The starting design is a 79-residue minibinder that lays two helices against an Hpt domain-containing protein from Novosphingobium.

Target sequence: MAYLGEAIDAHLVRALGDDPELRRELRRAFLDSALAALDLMQRARCDANWRQAAERLKGLAATFHGDELITLADEAIAGVPGDPAIVRRIRRLLDEIDPAA

Starting design: MKKKKSSKKELEKLFEEEAQELMDEMLDELEQAQKKIKKVKDPETKKFLKKELKKMLRKAWKLFEERLELLEELIKKKQ

Co-folded model of the target and the binder:
Amino acid sequence: MAYLGEAIDAHLVRALGDDPELRRELRRAFLDSALAALDLMQRARCDANWRQAAERLKGLAATFHGDELITLADEAIAGVPGDPAIVRRIRRLLDEIDPAA
Amino acid sequence: MKKKKSSKKELEKLFEEEAQELMDEMLDELEQAQKKIKKVKDPETKKFLKKELKKMLRKAWKLFEERLELLEELIKKKQ
Repeated sequence: MAYLGEAIDAHLVRALGDDPELRRELRRAFLDSALAALDLMQRARCDANWRQAAERLKGLAATFHGDELITLADEAIAGVPGDPAIVRRIRRLLDEIDPAA
Repeated sequence: MKKKKSSKKELEKLFEEEAQELMDEMLDELEQAQKKIKKVKDPETKKFLKKELKKMLRKAWKLFEERLELLEELIKKKQ
């Protein structure tokens, strides 16, 4: 299983070629959306909102064949709503694909 | 029991396939625009068009997210 960043890169290189600026922009858009979904998980007021946000995160991961993120999202869906451990694990994974630092 | 589990897996697989098609469709549109911009010879026009491509990417991403949300809603109704 490839790291999430490698899965995203492989998909983007196939479609967008050697334009690193455009690949970086798409990666940023993905990160923004995934982090927004994660924030919704953290702020969920009820179990349904928690699961809905995790389902969104799973949907985003599926578009890039991001198996590791899919697995973590499934754990969040099946697990205890509000579990801070799964939120931290997902955030750590998303940090791997942030090129800003 | 087995029937319900199989049906849920079928819907999840359908969702994944359709979500991937939505992403591929967006990427194809960006790729076509990128290819046209690469053929532009005037450096100032090329620079301008690259800037417009980033705006197009942002709009395309928002549309992709809206379509993904609709797909999620459709899958929920079939369950």

All structures here are computer models, and all binding effects are predicted from them rather than measured. Target residues are always labelled as such; the rest belong to the binder.

On helix 1, Q20 and M23 sit around target T63, L27 covers target A15 and L16, and Q34 reaches target D19 in a loop. On helix 2, W61 lies against target L26, A29, F30 and S33, while K54 and R58 meet acidic target residues and E69 and E72 pair with target R56. This design is the first running best.

## Step 1: L53K + L68E + E69Q

The predicted outcome of L53K + L68E + E69Q is a large loss of binding. On helix 2, L53 and L68 originally touch target L22 and L60 respectively, and E69 pairs with target R56. The variant cannot be placed reliably. Charging two hydrophobic contacts while neutralizing a salt bridge is a plausible cause.

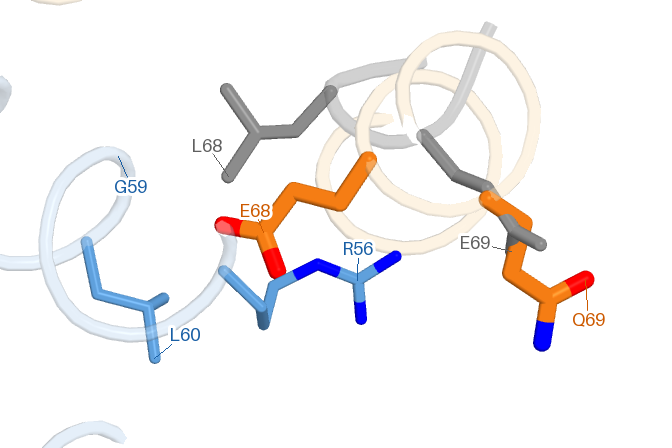
L68E + E69Q laid onto the earlier pose, with old side chains gray, new ones orange, and target R56, G59 and L60 blue. Dashes in these pictures mark polar contacts in a single prediction; the discussion ignores those that don't recur across predictions.

## Step 2: D24S + L30H

As modelled, D24S + L30H is a major setback for binding. On helix 1, position 24 gives up a faint contact with target H11, and position 30 grazes target L22 instead of target L16. Hydrogen bonds from Q20 to target H65 and Q34 to target D19 disappear. A polar histidine may sit poorly among leucines.

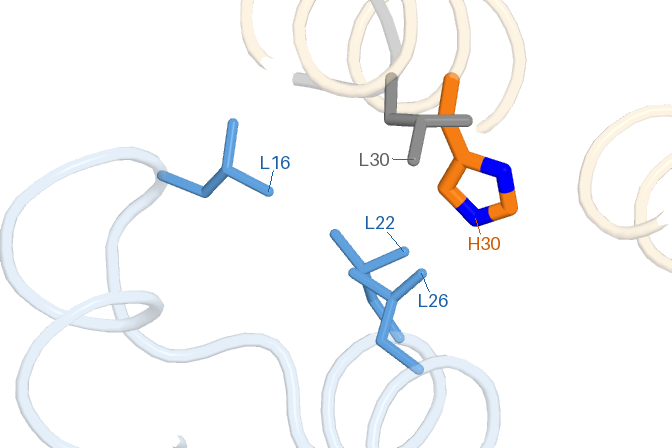
L30H beside target L16, L22 and L26.

## Step 3: D24P + L30Q + E72D

In brief, D24P + L30Q + E72D appears to hurt predicted binding badly. D24 and L30 only skim the target, whereas E72 forms a salt bridge with target R56. No dependable pose emerges afterwards. Proline may disrupt helix 1, although its effect cannot be separated from the others.

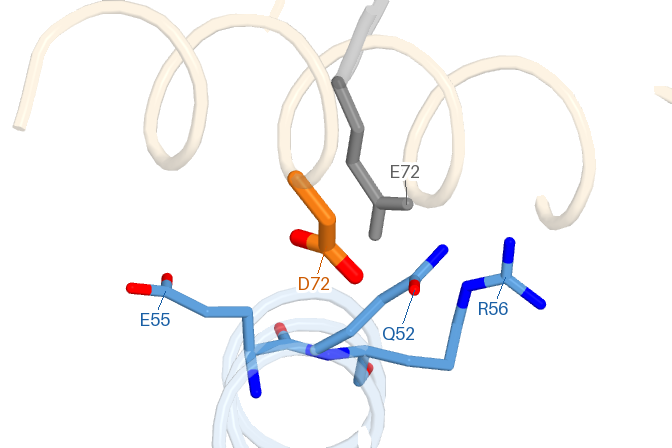
E72D laid onto the earlier pose, with target Q52, E55 and R56.

## Step 4: D24L + R58Q + E72D

The computed result of D24L + R58Q + E72D is much weaker engagement. R58 on helix 2 bridges to target E25 and D32, which neutral glutamine cannot do. The variant also loses an acid near target H11 and shortens one facing target R56. Its placement is uncertain, so poorer charge pairing remains an inference.

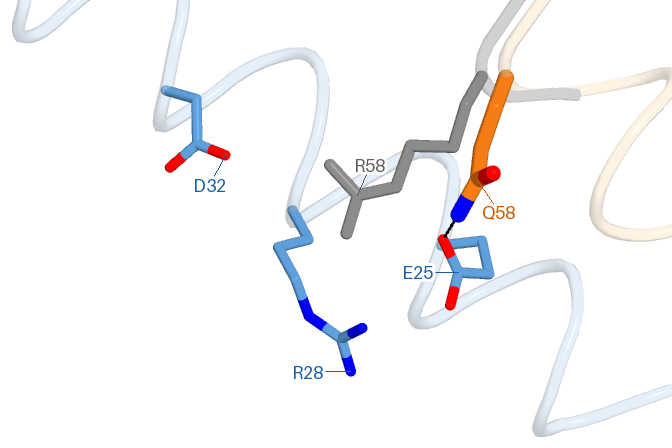
R58Q with target E25, R28 and D32.

## Step 5: Q20N + K54Q + E69K

Judged by prediction, Q20N + K54Q + E69K is a large loss for binding. The shorter N20 still touches target T63 but loses the hydrogen bonds to target H65 and the target A62 backbone. Q54 reduces a salt bridge with target E21 to a hydrogen bond, and K69 replaces the bridge to target R56 with a glancing, like-charged contact. These losses probably add up.

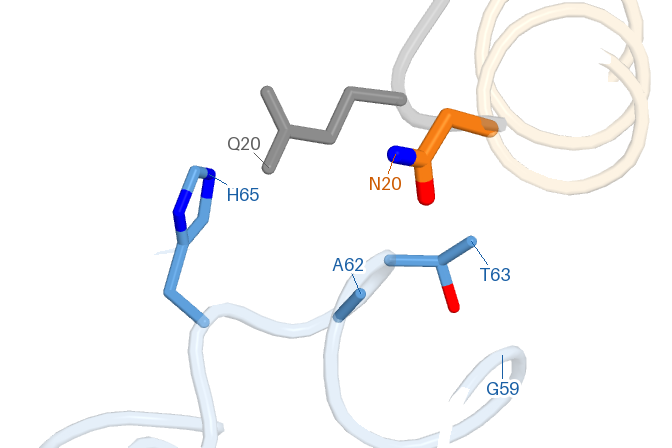
Q20N with target G59, A62, T63 and H65.

## Step 6: E16V + A19L + E65R

E16V + A19L + E65R looks very harmful to modelled binding. E16 and A19 on helix 1 lightly touch the area of target G59, A62 and T63, and E65 hydrogen-bonds to target S33. The variant has no reliable placement. Leucine may crowd a space suited to alanine, and arginine may be repelled by target R56.

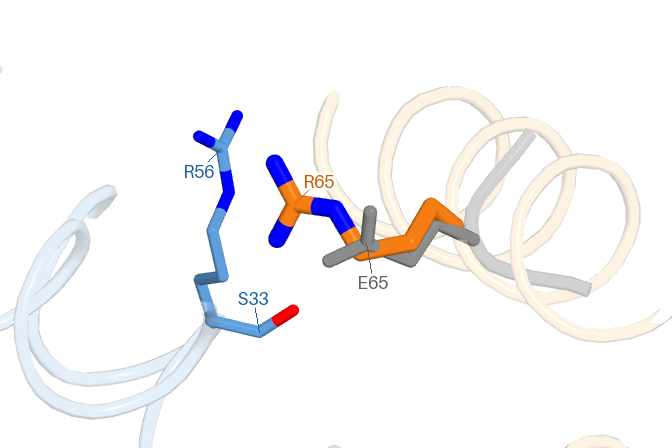
E65R with target S33 and R56.

## Step 7: A19V + Q34K + E65S

The expected effect of A19V + Q34K + E65S is a steep fall in binding. Q34 originally hydrogen-bonds to target D19 and the target L16 backbone. Lysine may not reproduce that geometry, serine may fall short of target S33, and valine favors a helix less than alanine does. No trustworthy pose is available to distinguish these explanations.

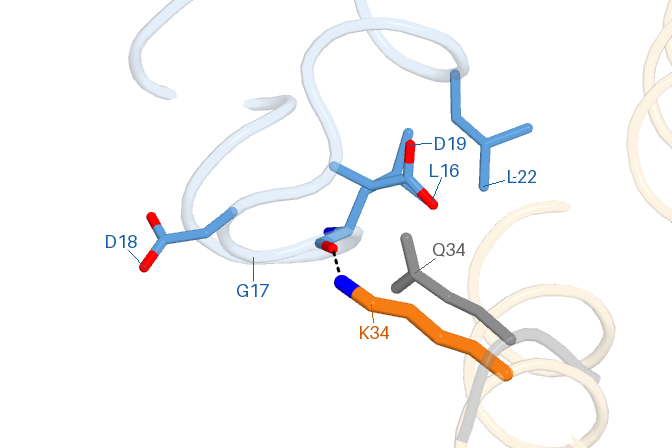
Q34K with target L16, G17, D18, D19 and L22.

## Step 8: W61T + E69F

As computed, W61T + E69F is a severe loss for binding. The W61 ring spans a largely hydrophobic target surface and hydrogen-bonds to target S33. Threonine is probably too small to cover it, and phenylalanine cannot replace the E69 salt bridge to target R56. Where the variant would sit is unresolved.

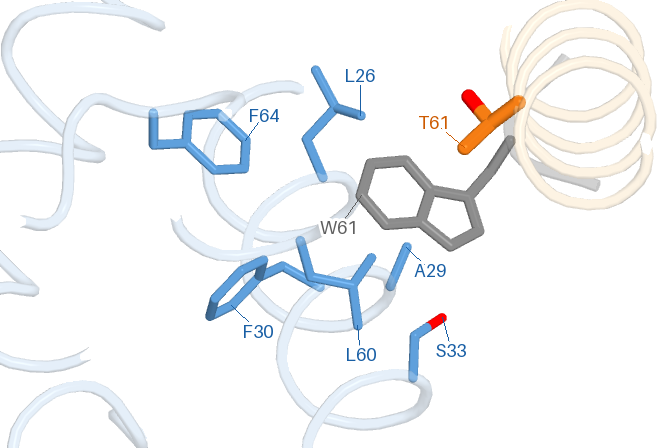
W61T laid onto the earlier pose, with target L26, A29, F30, S33, L60 and F64.

## Step 9: Q20L + E65L

In short, Q20L + E65L seems to weaken predicted binding greatly. The leucines rest against target T63 and S33 respectively, but the old side chains' hydrogen bonds to target A62, H65 and S33 are gone. A new salt bridge from K38 to target D18 does not compensate. Nonpolar contact appears a poor substitute at one or both sites.

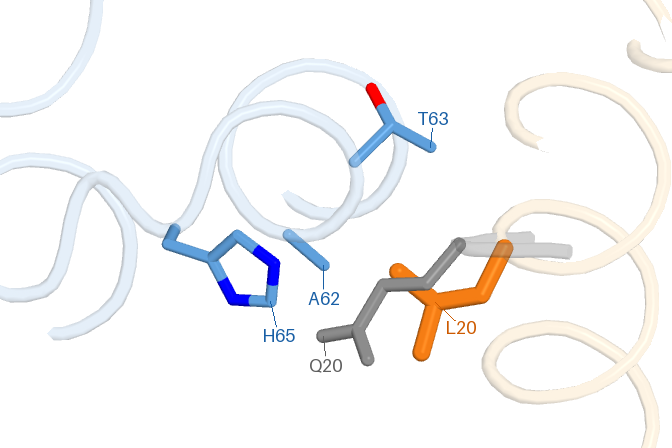
Q20L with target A62, T63 and H65.

## Step 10: L27P + R58K + W61K

The predicted outcome of L27P + R58K + W61K is far poorer engagement. Proline replaces the leucine covering target A15 and L16, and a flexible cation replaces the aromatic ring at 61. Position 58 keeps its charge. With no credible pose, helix distortion and lost hydrophobic contact are only likely causes.

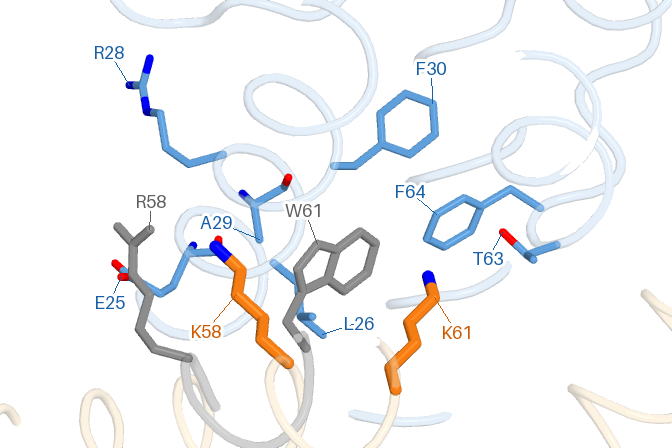
W61K + R58K laid onto the earlier pose, with target E25, L26, R28, A29, F30, T63 and F64.

## Step 11: M23L + E44K + K54R

As modelled, M23L + E44K + K54R is a gain for binding. L23 retains methionine's contacts with target T63 and F64 and adds target H11. R54 keeps the salt bridge to target E21 and also leans on target L22. Position 44 makes no lasting contact in either form.

Elsewhere, W61 gains a hydrogen bond to the target A29 backbone, while Q34 loses its bond to target D19. Better packing at 23 or 54 may explain the gain, but neither is isolated. All three replacements enter the running best.

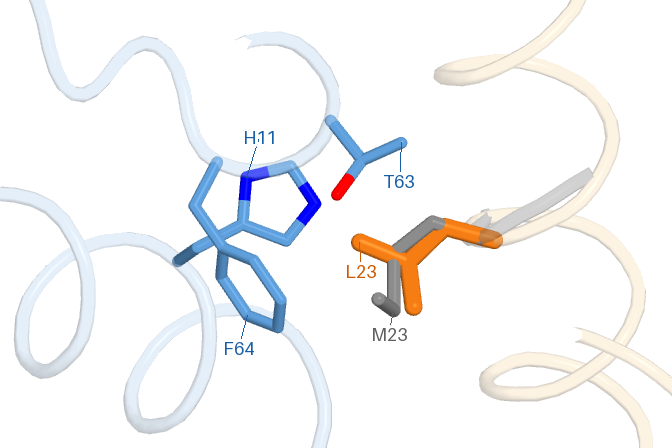
M23L with target H11, T63 and F64.

## Step 12: E12R + E16L

E12R + E16L appears to damage computed binding severely. Reversing the charge at 12 on helix 1 switches its salt bridge from target K58 to target E55. Position 16 leaves target A62 and only brushes target G59, which F15 no longer covers. The new ion pair may come at the expense of the surrounding fit.

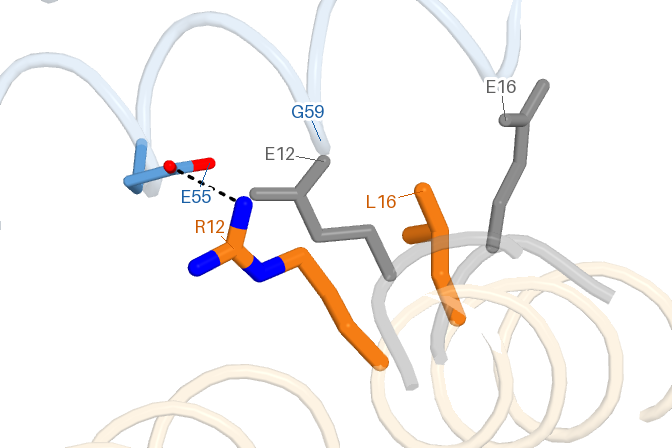
E12R + E16L with target E55 and G59, the old binder laid onto the new pose.

## Step 13: L23F + E72D

The computed result of L23F + E72D is a large drop in binding. F23 keeps target T63 and F64 but exchanges target H11 for target L26. D72 forms a salt bridge with target R56, which E72 only grazes in this comparison. However, E12 loses its bridge to target K58 and W61 its bond to target A29, suggesting that the larger ring shifts the binder.

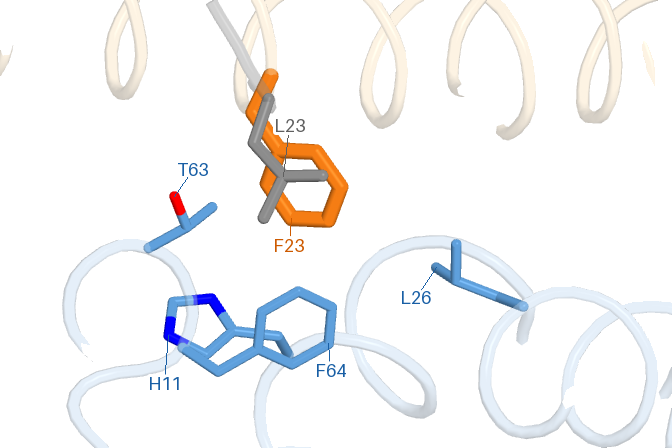
L23F with target H11, L26, T63 and F64.

## Step 14: L57A + E73D

Judged by prediction, L57A + E73D is an improvement in binding. On helix 2, L57 touches target L22, E25 and L26, whereas alanine keeps only the last. Position 73 has no steady contact before or after.

On helix 1, L27 now reaches target L12, L30 meets target L26, and Q34 regains its bond to target D19, although W61 loses contact with target L26. The smaller residue at 57 may let helix 1 settle closer, but it is not tested alone. Both replacements join the running best.

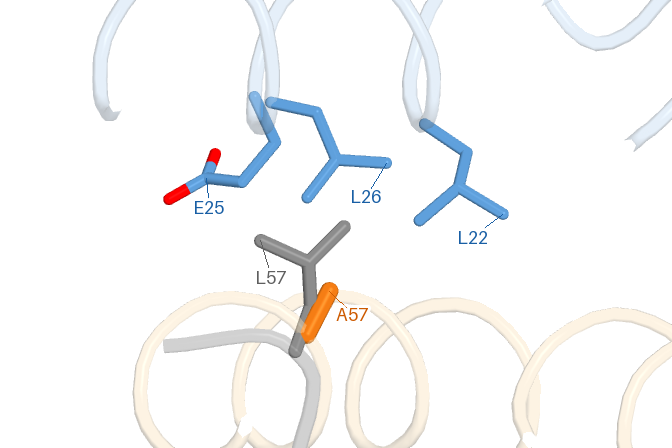
L57A with target L22, E25 and L26.

## Step 15: L23Y + Q34M

In brief, L23Y + Q34M seems very costly to predicted binding. Tyrosine touches target H11 and T63 but loses leucine's contact with target F64. Methionine rests on target D19 without glutamine's hydrogen bonds to target L16 and D19. Either replacement could be responsible.

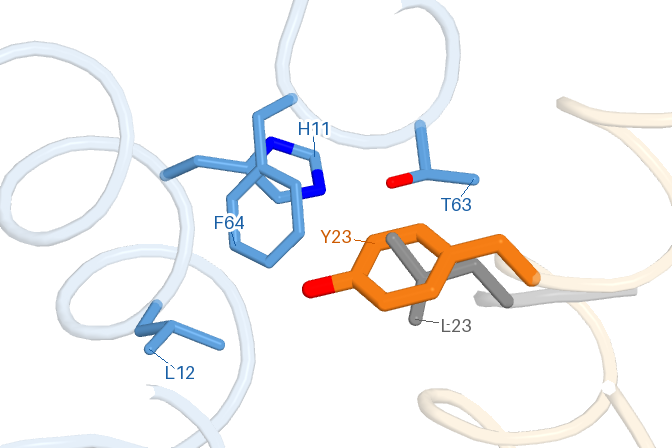
L23Y with target H11, L12, T63 and F64.

## Step 16: L23T + D24H

The expected effect of L23T + D24H is much weaker binding. The smaller T23 reaches target T63 but no longer target F64, and H24 loses the hydrogen bond that D24 makes to target H11 in the running best. Q20, L27 and Q34 also shed contacts, consistent with a loosening of helix 1.

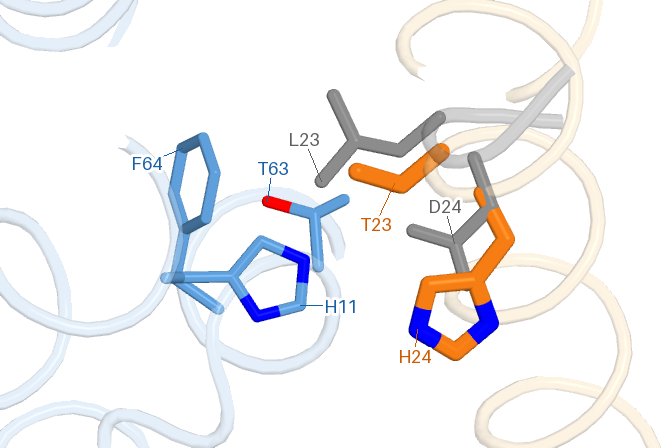
L23T + D24H with target H11, T63 and F64.

## Step 17: D24N + L68E

As computed, D24N + L68E is a heavy loss for binding. N24 lacks the hydrogen bond to target H11. E68 stays against target L60 and adds hydrogen bonds to its backbone and to target T63, while E12, L27 and Q34 lose contacts. The new bonds may not repay the cost of stripping water from a carboxylate at a hydrophobic site.

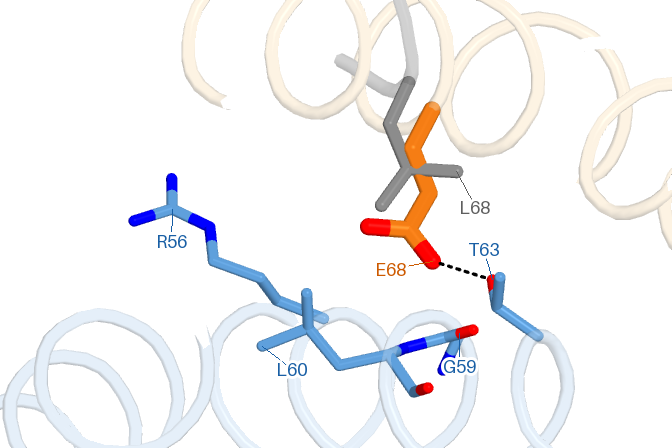
L68E with target R56, G59, L60 and T63.

## Step 18: D24E + E31S

D24E + E31S looks roughly neutral for predicted binding. E24 keeps the charge but loses the hydrogen bond to target H11. S31 bonds to the backbone of target A15, which E31 only skims. The two effects on helix 1 may cancel, or both may be small. The running best is unchanged.

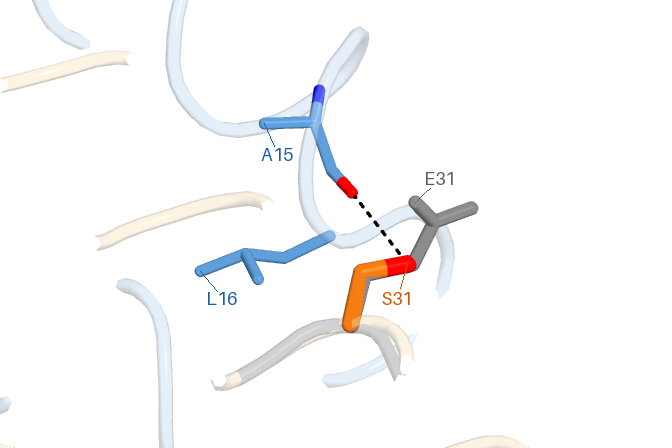
E31S with target A15 and L16.

## Step 19: E16Q + L23Y

The predicted outcome of E16Q + L23Y is a large loss of engagement. Q16 gives up contact with target A62. Y23 hydrogen-bonds to target H11 but again leaves target F64, while E12 loses its salt bridge and Q20 its bond to the target A62 backbone. The bulky ring may displace this part of helix 1.

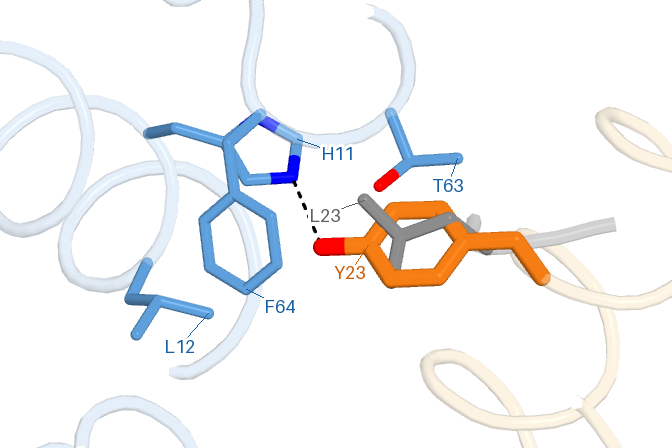
L23Y with target H11, L12, T63 and F64.

## What the predictions favor

The best design overall carries M23L + E44K + K54R + L57A + E73D. It has a confidently modelled interface and is predicted to bind far better than the starting design.

Final design: MKKKKSSKKELEKLFEEEAQELLDEMLDELEQAQKKIKKVKDPKTKKFLKKELRKMARKAWKLFEERLELLEDLIKKKQ

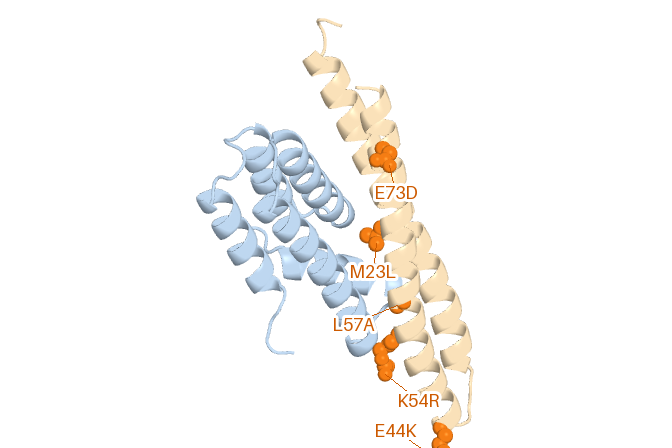
The whole final complex, with the target pale blue, the binder pale orange and side chains that differ from the start as orange spheres.

Because replacements always come in groups, preferences at single positions are inferences. The predictions favor a hydrophobic center, with tryptophan at 61 against target A29, F30 and F64, supported by leucines at 27, 30, 53 and 68. Size appears to matter: the favored design has a medium aliphatic residue at 23 and a small one at 57.

Around this center, they favor hydrogen-bonding glutamines at 20 and 34, glutamate at 65 for target S33, and an acid at 24 near target H11. Charges complement the target, with R54 and R58 facing target E21, E25 and D32, and E12 and E72 facing target K58 and R56.

The predictions disfavor designs with proline in helix 1, aromatic residues or threonine at 23, a smaller polar or charged residue at 61, or polar groups in place of the interface leucines. An added hydrogen bond or salt bridge is not expected to help when the neighboring contacts are lost in exchange.